The target was a ribbon-helix-helix domain-containing protein from Rhodospirillales.

Target sequence: MSTGPQISKRSIRLLGHPTSVSLEDAFWQALAEIAAAQGRTVTALIADIDRTRSGEKDKNLSSLLRVYALQWYQQQVSSMARTSFSPNSSSHSSNRS

Starting nanobody, numbered sequentially along the chain: QVQLQESGGGLVQAGGSLRLSCAASGNIRSNDIMGWYRQAPGKEREFVASITSFGGTYYADSVKGRFTISRDNAKNTVYLQMNSLKPEDTAVYYCAVKTPDWRSDRDYPPYWGQGTQVTVSS

Predicted structure:
Amino acid sequence: MSTGPQISKRSIRLLGHPTSVSLEDAFWQALAEIAAAQGRTVTALIADIDRTRSGEKDKNLSSLLRVYALQWYQQQVSSMARTSFSPNSSSHSSNRS
Amino acid sequence: QVQLQESGGGLVQAGGSLRLSCAASGNIRSNDIMGWYRQAPGKEREFVASITSFGGTYYADSVKGRFTISRDNAKNTVYLQMNSLKPEDTAVYYCAVKTPDWRSDRDYPPYWGQGTQVTVSS
């Protein structure tokens, strides 16, 4: 079994221009999960992320995608934890993974 | 393989409410996305709402504020509470379970239920 993360390269069309994106397979899978949850394609998701970084366009797109994926999952976890502000909710937070 | 059974459809007057249920059985995976799609006569099946294993919810713009998706993890059941129904909501509603796999074609279809008819009269 491979011991390191495998990096895969895909060509993504952004505003009519093919853009090469390289990400570890785990991050490609994360983006697929996020896009599926939002009812849209991975290409559409990436285009939105690229568009929202307009003042930071010199930053590496792959790096922004990794950070986006991490922050998306962090937000999901934080939303679950937010119910613990109530004492009753924190006792209920033992509801499983 | 996944089996999906919807219930709760029917005829309702505009402004009314319905609650759809979908029981899932079989090989449900931890990263599966559960959701609802709908198909009106002569139209393509369109996304309505989804819920992740983390409880995150997503809605089509046409239903935001009126529909609420929820799930009961113990029963592998997803629900769609539909309020303030409009004639435009008339469609067959399909429960869906999608196992995202980035190596697959992005248009890879989910597992589908049989569908349940929702008819909203004006």
């Amino acid at each position: 079994m491979s011991t390191g993360p495998q990096i895969s390269k895909r060509s993504i069309r952004l505003l009519g221009h093919p853009t090469s994106v390289s990400l570890e397979d785990a991050f490609w899978q994360a983006l697929a999960e996020i896009a599926a949850a939002q009812g849209r394609t991975v290409t559409a998701l990436i285009a939105d992320i690229d568009r929202t970084r307009s003042g930071e366009k010199d930053k590496n797109l792959s790096s922004l995608l990794r950070v986006y994926a991490l922050q998306w999952y962090q937000q999901q976890v934080s939303s679950m934890a937010r119910t613990s502000f109530s004492p009753n909710s924190s006792s209920h937070s033992s509801n499983r993974s | 393989q996944v089996q999906l059974q919807e219930s709760g459809g029917g005829l309702v007057q505009a402004g009314g409410s319905l609650r759809l249920s979908c029981a899932a059985s079989g090989n449900i995976r931890s990263n599966d996305i559960m959701g609802w799609y709908r198909q009106a006569p002569g139209k393509e099946r369109e996304f309505v709402a989804s819920i992740t294993s983390f409880g995150g919810t997503y809605y089509a713009d046409s239903v935001k504020g009126r529909f609420t998706i929820s799930r009961d993890n113990a029963k592998n059941t997803v629900y769609l509470q539909m309020n303030s129904l409009k004639p435009e909501d008339t469609a067959v509603y399909y429960c869906a379970v999608k196992t995202p796999d980035w190596r697959s074609d992005r248009d890879y279809p989910p597992y589908w239920g049989q569908g349940t008819q929702v008819t909203v009269s004006s």

All structures and binding effects described here were predicted, and none was measured.

## Trial 1: positions 50 and 56

With Ser50→Leu and Gly56→Asp in CDR2, the nanobody ranked far worse than the starting design, which remained the running best. Ser50 had hydrogen-bonded to the backbone of target Ala37, which leucine's side chain cannot do, while Gly56 had only grazed target Gln76. The variant had no reliable pose, so its new contacts were unknown.

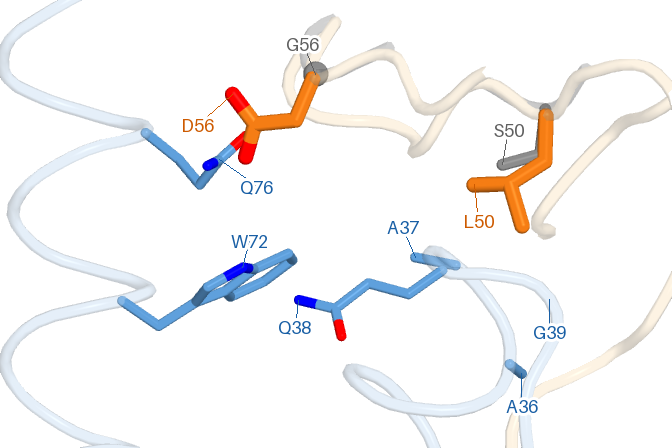
Ser50→Leu and Gly56→Asp are overlaid on the earlier pose near target Ala37 and Gln76, with old side chains gray, new ones orange and target residues blue. Throughout, dashed lines are the polar contacts of just the one model drawn; the description keeps to bonds found in a majority of the models.

## Trial 2: positions 101 and 102

Asp101→Tyr and Trp102→Tyr in CDR3 made the modelled interaction much weaker. Asp101 had scarcely touched target Gln29, but Trp102 had lain against target Ser8, Arg10, Asp25, Trp28 and Gln29, bridging a strand and a helix. No dependable pose emerged, perhaps because tyrosine's smaller ring could not cover that surface.

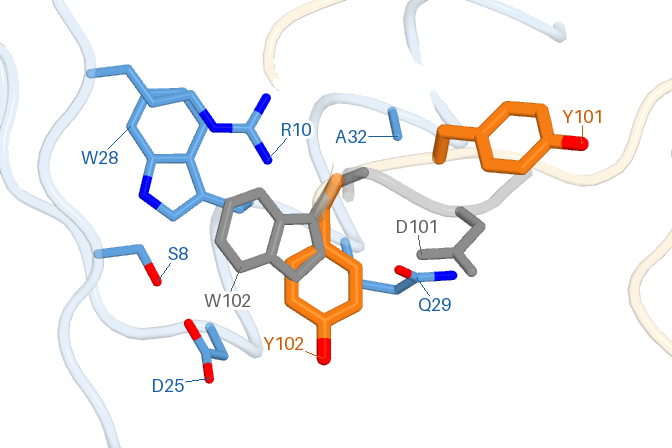
Asp101→Tyr and Trp102→Tyr are shown with target Arg10, Asp25, Trp28 and Gln29.

## Trial 3: positions 31 and 101

Asn31→Phe in CDR1, paired with Asp101→Glu, was inferior by the score. Asn31 had hydrogen-bonded to target Glu33, and a phenyl ring offers no equivalent donor. Glutamate kept the charge at position 101, but with the pose uncertain, neither mutation could be singled out.

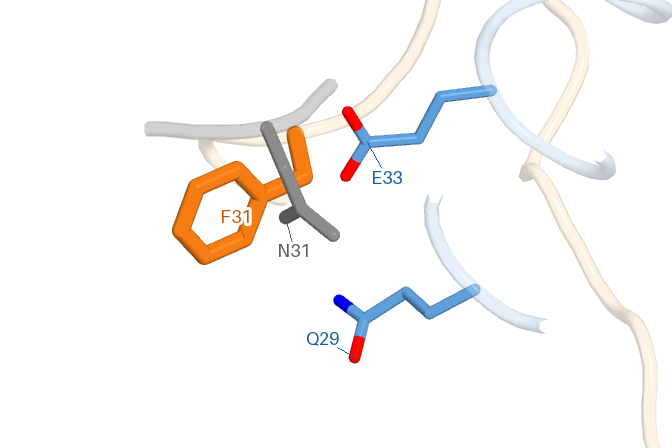
Asn31→Phe is shown with target Gln29 and Glu33.

## Trial 4: positions 101 and 106

The variant carrying Asp101→Arg and Arg106→His was predicted to bind far more weakly. Arg106 had sat near the like charge of target Arg10, a repulsion that histidine should ease. The charge reversal at position 101 may have outweighed any relief, although the model gave no trustworthy placement.

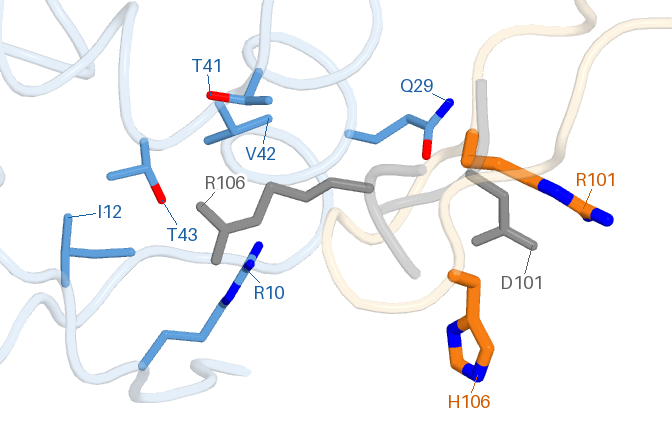
Asp101→Arg and Arg106→His are overlaid on the earlier pose near target Arg10, Gln29 and Val42.

## Trial 5: positions 101 and 106

Asp101→Thr with Arg106→Tyr ranked worse and left the pose unresolved. Removing the positive charge near target Arg10 again brought no net benefit. Asp101 might have helped shape CDR3 despite its marginal contact, but it was never mutated alone.

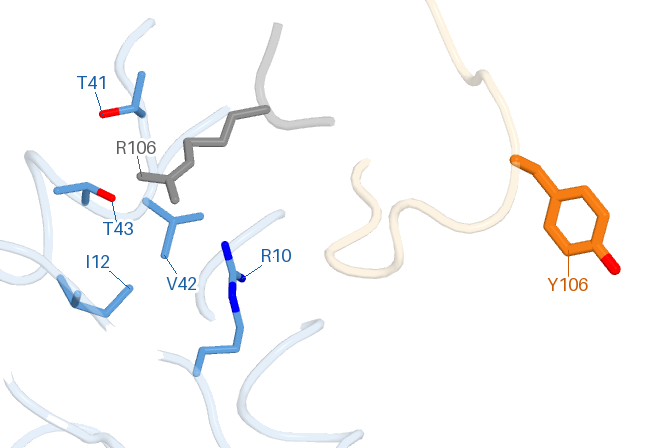
Arg106→Tyr is overlaid on the earlier pose near target Arg10, Ile12 and Val42.

## Trial 6: positions 54 and 58

The modelled interaction weakened with Phe54→Met and Tyr58→Met in CDR2. Phe54 had rested on target Tyr73, Gln76 and Met80. Tyr58 had touched target Ala37 and Gln38 and hydrogen-bonded to Trp72. Flexible methionines may have fitted these helical surfaces less well, though no firm pose showed which mattered.

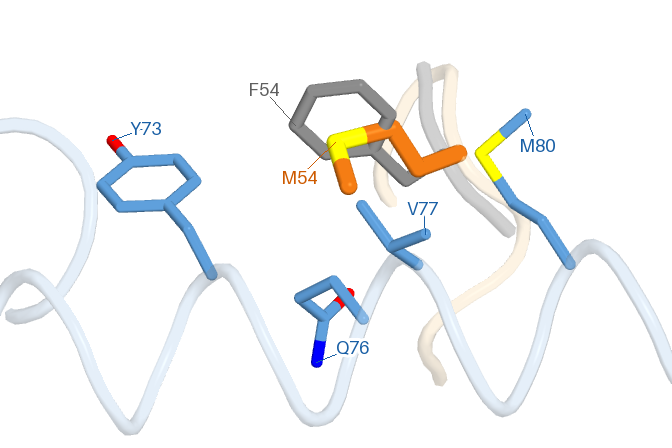
Phe54→Met is shown with target Tyr73, Gln76 and Met80.

## Trial 7: positions 52 and 103

Thr52→Val and Arg103→Pro proved far inferior by the score, with no convincing pose. Thr52 had brushed target Ala37, Trp72 and Gln76, and valine lacks its hydroxyl. Arg103 had formed a salt bridge with target Asp25. Proline removed that charge and may also have distorted the backbone beside the binder's Trp102.

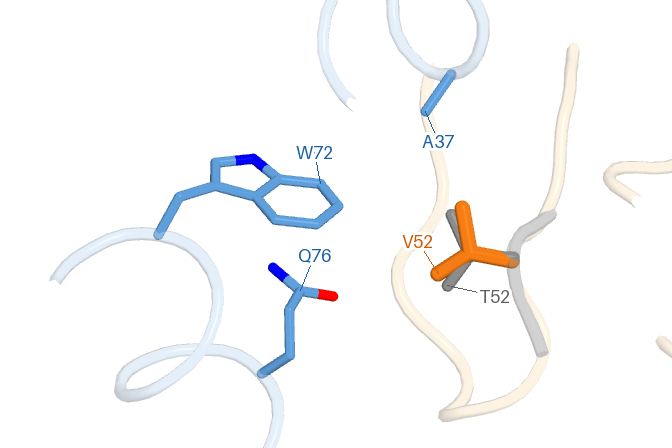
Thr52→Val is overlaid on the earlier pose near target Ala37, Trp72 and Gln76.

## Trial 8: positions 31 and 33

After Asn31→Val and Ile33→Glu in CDR1, the design ranked far worse and could not be placed reliably. Valine could not replace the hydrogen bond from Asn31 to target Glu33. The binder's Ile33 had covered target Ala36 and Ala37, whose methyl groups would probably be poor partners for a carboxylate.

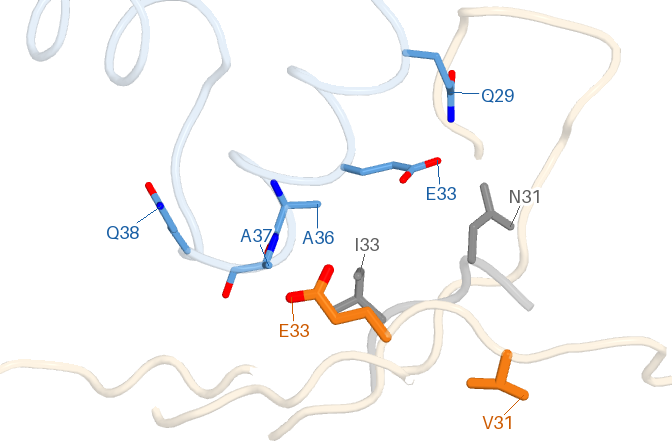
Asn31→Val and Ile33→Glu are overlaid on the earlier pose near target Glu33, Ala36 and Ala37.

## Trial 9: positions 100 and 102

Pro100→Asn with Trp102→Tyr greatly weakened the modelled interaction. Pro100 had lain along target Ala32, Glu33 and Ala36, its backbone hydrogen-bonded to Gln29. The new pose was uncertain, but losing proline's rigidity and tryptophan's broad ring together plausibly loosened CDR3.

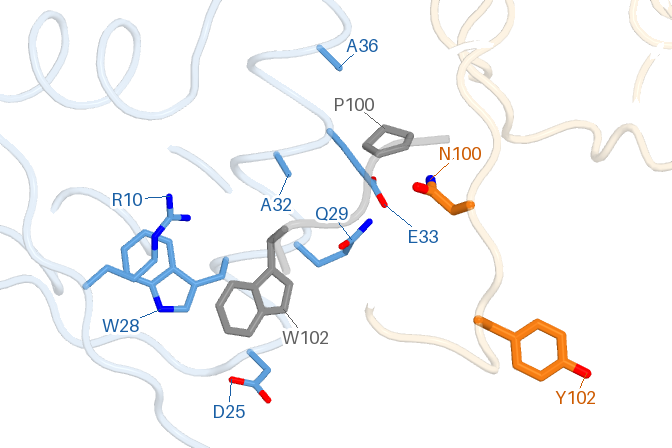
Pro100→Asn and Trp102→Tyr are overlaid on the earlier pose near target Trp28, Gln29 and Ala32.

## Trial 10: positions 98 and 109

Lys98→Leu and Pro109→Lys in CDR3 were predicted to tighten binding, and this variant became the running best. Like lysine, Leu98 touched target Ala36, but it brought no charge to that nonpolar spot, which may have helped. Position 109 had no lasting contact before or after.

The pose also shifted. The binder's Arg106 gained a salt bridge to target Asp25 and contact with Trp28, and its Tyr108 reached target Ala32. Pro100 lost its hold on target Gln29, Ala32 and Glu33.

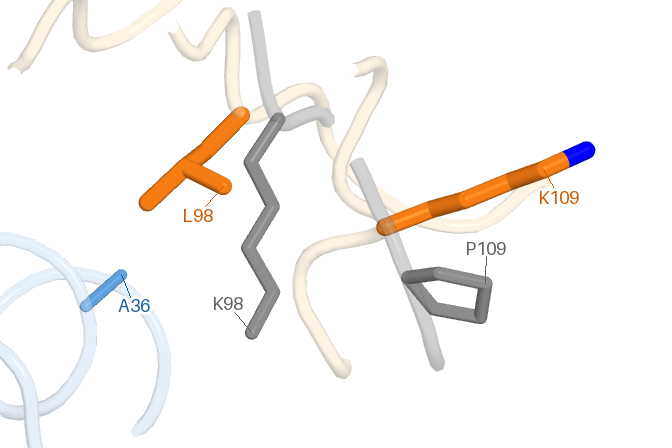
Lys98→Leu and Pro109→Lys are shown with target Ala36.

## Trial 11: positions 33 and 108

Ile33→Leu and Tyr108→Pro ranked about level with the running best and were not kept. Leucine preserved the nonpolar contact with target Ala36 and Ala37, while proline gave up tyrosine's contacts with target Ala32, Glu33 and Ala36. In the shifted pose, Pro100 recovered its earlier contacts, while Leu98 and Arg106 lost theirs. These changes may have offset one another.

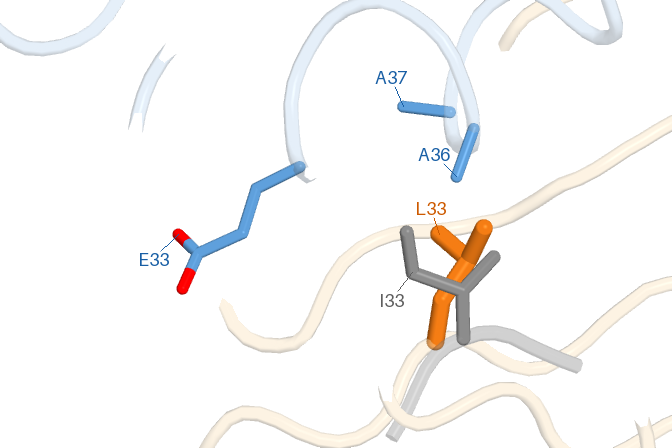
Ile33→Leu is shown with target Glu33, Ala36 and Ala37.

## Trial 12: positions 58 and 59

Tyr58→Asn with Tyr59→His in CDR2 was far superior by the score and became the running best. Asn58 kept only the contact with target Gln38, giving up tyrosine's packing on Ala37 and Trp72 and its hydrogen bonds to Trp72 and Gln76. Neither residue at position 59 touched the target consistently.

As the pose moved, Ser50 settled against target Ala37, and Pro100 regained target Gln29 and Ala32. Arg106 left target Asp25 and Trp28, and Tyr108 left target Ala32. A shorter residue at position 58 may have let the nanobody seat better, but the contacts alone did not explain so large a gain.

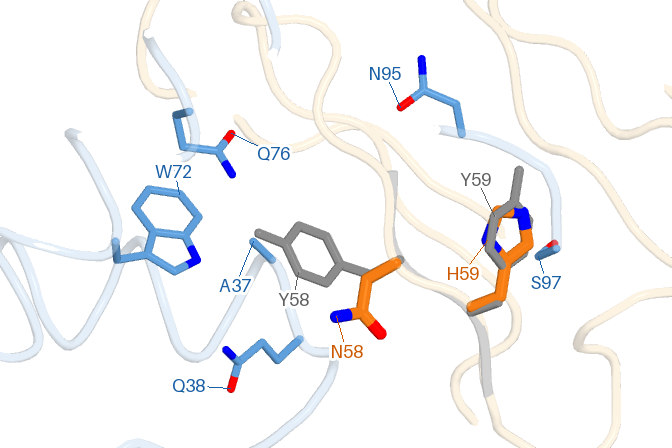
Tyr58→Asn and Tyr59→His are shown with target Ala37, Gln38, Trp72 and Gln76.

## Trial 13: positions 31 and 101

Asn31→Asp and Asp101→Leu made the modelled interaction much weaker than that of the running best, and no clear pose remained. Both original residues had only skimmed the target, Asn31 at Gln29 and Glu33, and Asp101 at Gln29 and Ala32. The new aspartate may have been repelled by target Glu33.

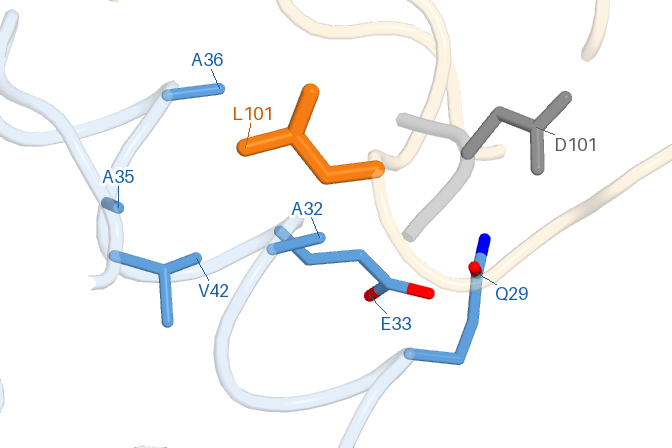
Asp101→Leu is overlaid on the earlier pose near target Gln29, Ala32 and Glu33.

## Trial 14: positions 56 and 102

With Gly56→Pro and Trp102→Arg, the design was predicted to bind far more weakly. Arginine replaced the broad ring between the target's strand and helix with a charge that target Arg10 could repel. Proline may have strained CDR2 where glycine had grazed target Gln76. Without a credible pose, both explanations remained tentative.

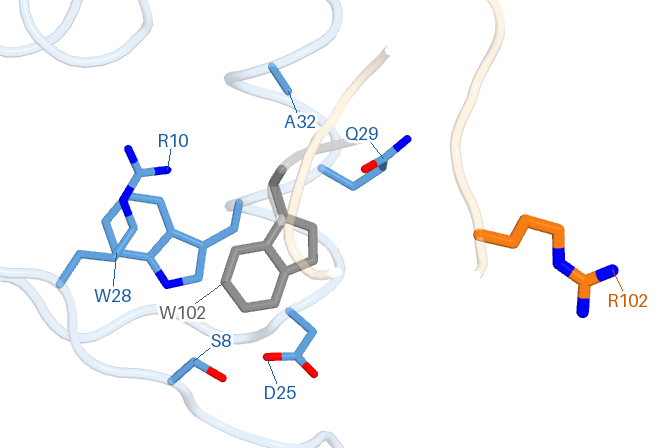
Trp102→Arg is overlaid on the earlier pose near target Arg10, Asp25 and Trp28.

## Trial 15: positions 52 and 55

Thr52→Asn and Gly55→Lys ranked far worse and yielded no dependable pose. In the running best, Thr52 leaned on target Trp72 and hydrogen-bonded to Gln76, a geometry that asparagine might not reproduce. Gly55 had no regular contact, but its flexibility may have served the CDR2 turn.

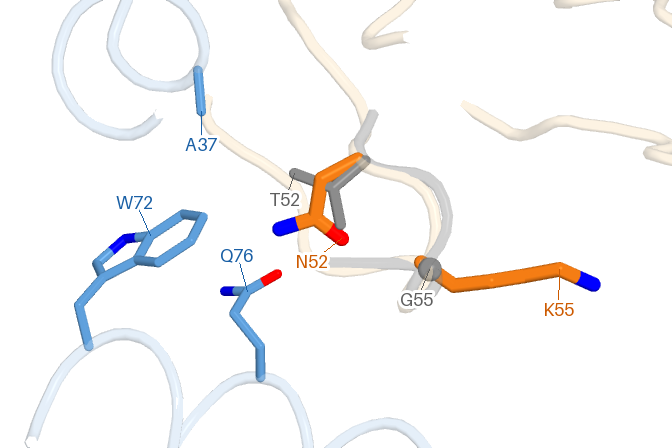
Thr52→Asn and Gly55→Lys are overlaid on the earlier pose near target Ala37, Trp72 and Gln76.

## Trial 16: positions 54 and 103

Phe54→His with Arg103→Lys left the modelled interaction essentially unchanged, and the running best stood. His54 lost target Tyr73 but stayed on Gln76 and Met80, adding a hydrogen bond between its backbone and that of Met80. The binder's Thr52 also packed against target Gln76. Lys103 did not maintain the salt bridge to target Asp25, so that pairing appeared dispensable here.

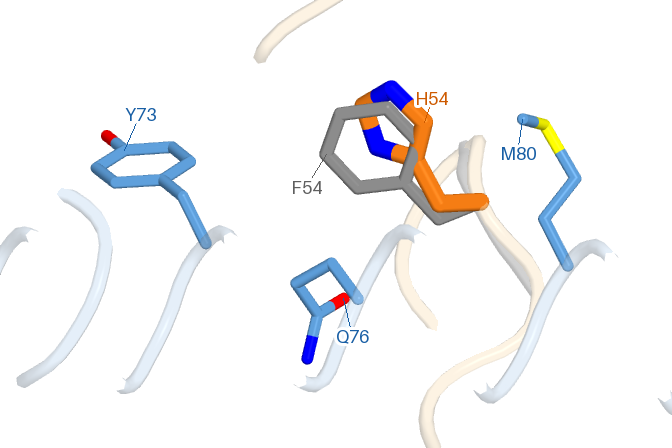
Phe54→His is shown with target Tyr73, Gln76 and Met80.

## Trial 17: positions 33 and 57

Ile33→Thr and Thr57→Tyr were inferior by the score and were dropped. Thr33 still touched target Ala36 and Ala37, though with a smaller, more polar side chain, and position 57 stayed clear of the target. Ser50 lost its packing on target Ala37, while Asn58 traded packing on target Gln38 for a hydrogen bond to its backbone. Poorer nonpolar coverage may have caused the decline.

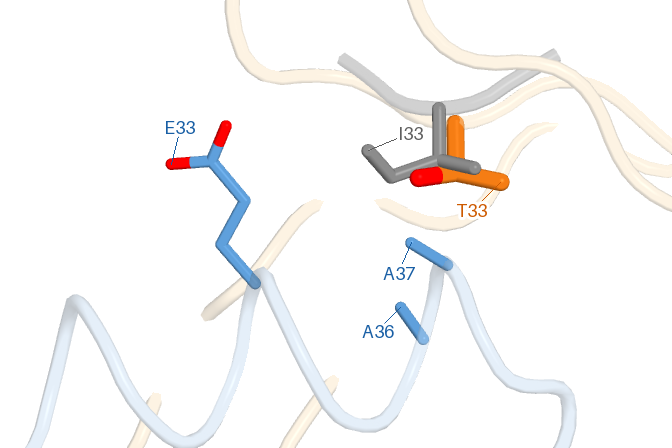
Ile33→Thr is shown with target Glu33, Ala36 and Ala37.

## The final design

The best design overall came from trial 12 and carried Tyr58→Asn, Tyr59→His, Lys98→Leu and Pro109→Lys. It ranked far better than the start, and its interface was predicted with moderate confidence.

Final sequence: QVQLQESGGGLVQAGGSLRLSCAASGNIRSNDIMGWYRQAPGKEREFVASITSFGGTNHADSVKGRFTISRDNAKNTVYLQMNSLKPEDTAVYYCAVLTPDWRSDRDYKPYWGQGTQVTVSS

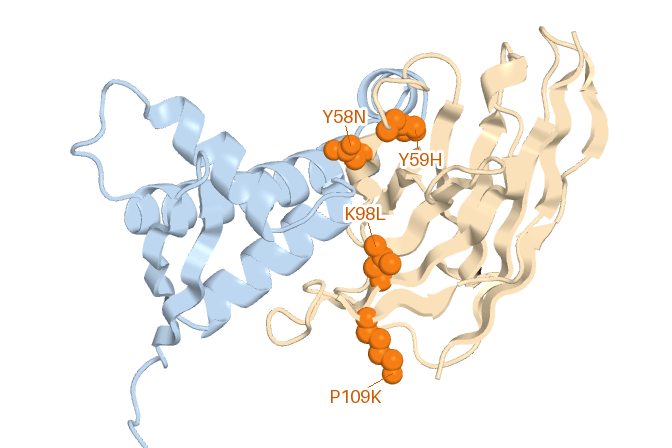
The whole final complex is shown with the target pale blue, the binder pale orange and the mutated side chains as orange spheres.

Since mutations came in pairs, preferences at single positions were inferences. The predictions favored nonpolar cover for the target's helical Ala36 and Ala37, from isoleucine or leucine at binder position 33 and leucine at 98. Beside them, Ser50 hydrogen-bonded to the backbone of target Ala37, and framework Phe47 covered target Gln38 and Gly39.

In CDR3, they favored Pro100 along the helix and the large ring of Trp102 between target Arg10 and Trp28. The binder's Arg103 paired with target Asp25, though lysine was tolerated. Its Asp107, never mutated, paired with target Arg10 and hydrogen-bonded to the backbone of Val42. In CDR2, they favored Thr52 against target Trp72 and Gln76, a flat ring at 54 against target Gln76 and Met80, and a compact Asn58 together with His59.

The predictions argued against charged or polar residues at binder position 33, against proline at 103, and against replacing Trp102. Every variant that altered the binder's Asn31, Gly55, Gly56 or Asp101 also ranked worse, so even these lightly contacting or noncontacting residues appeared best left in place.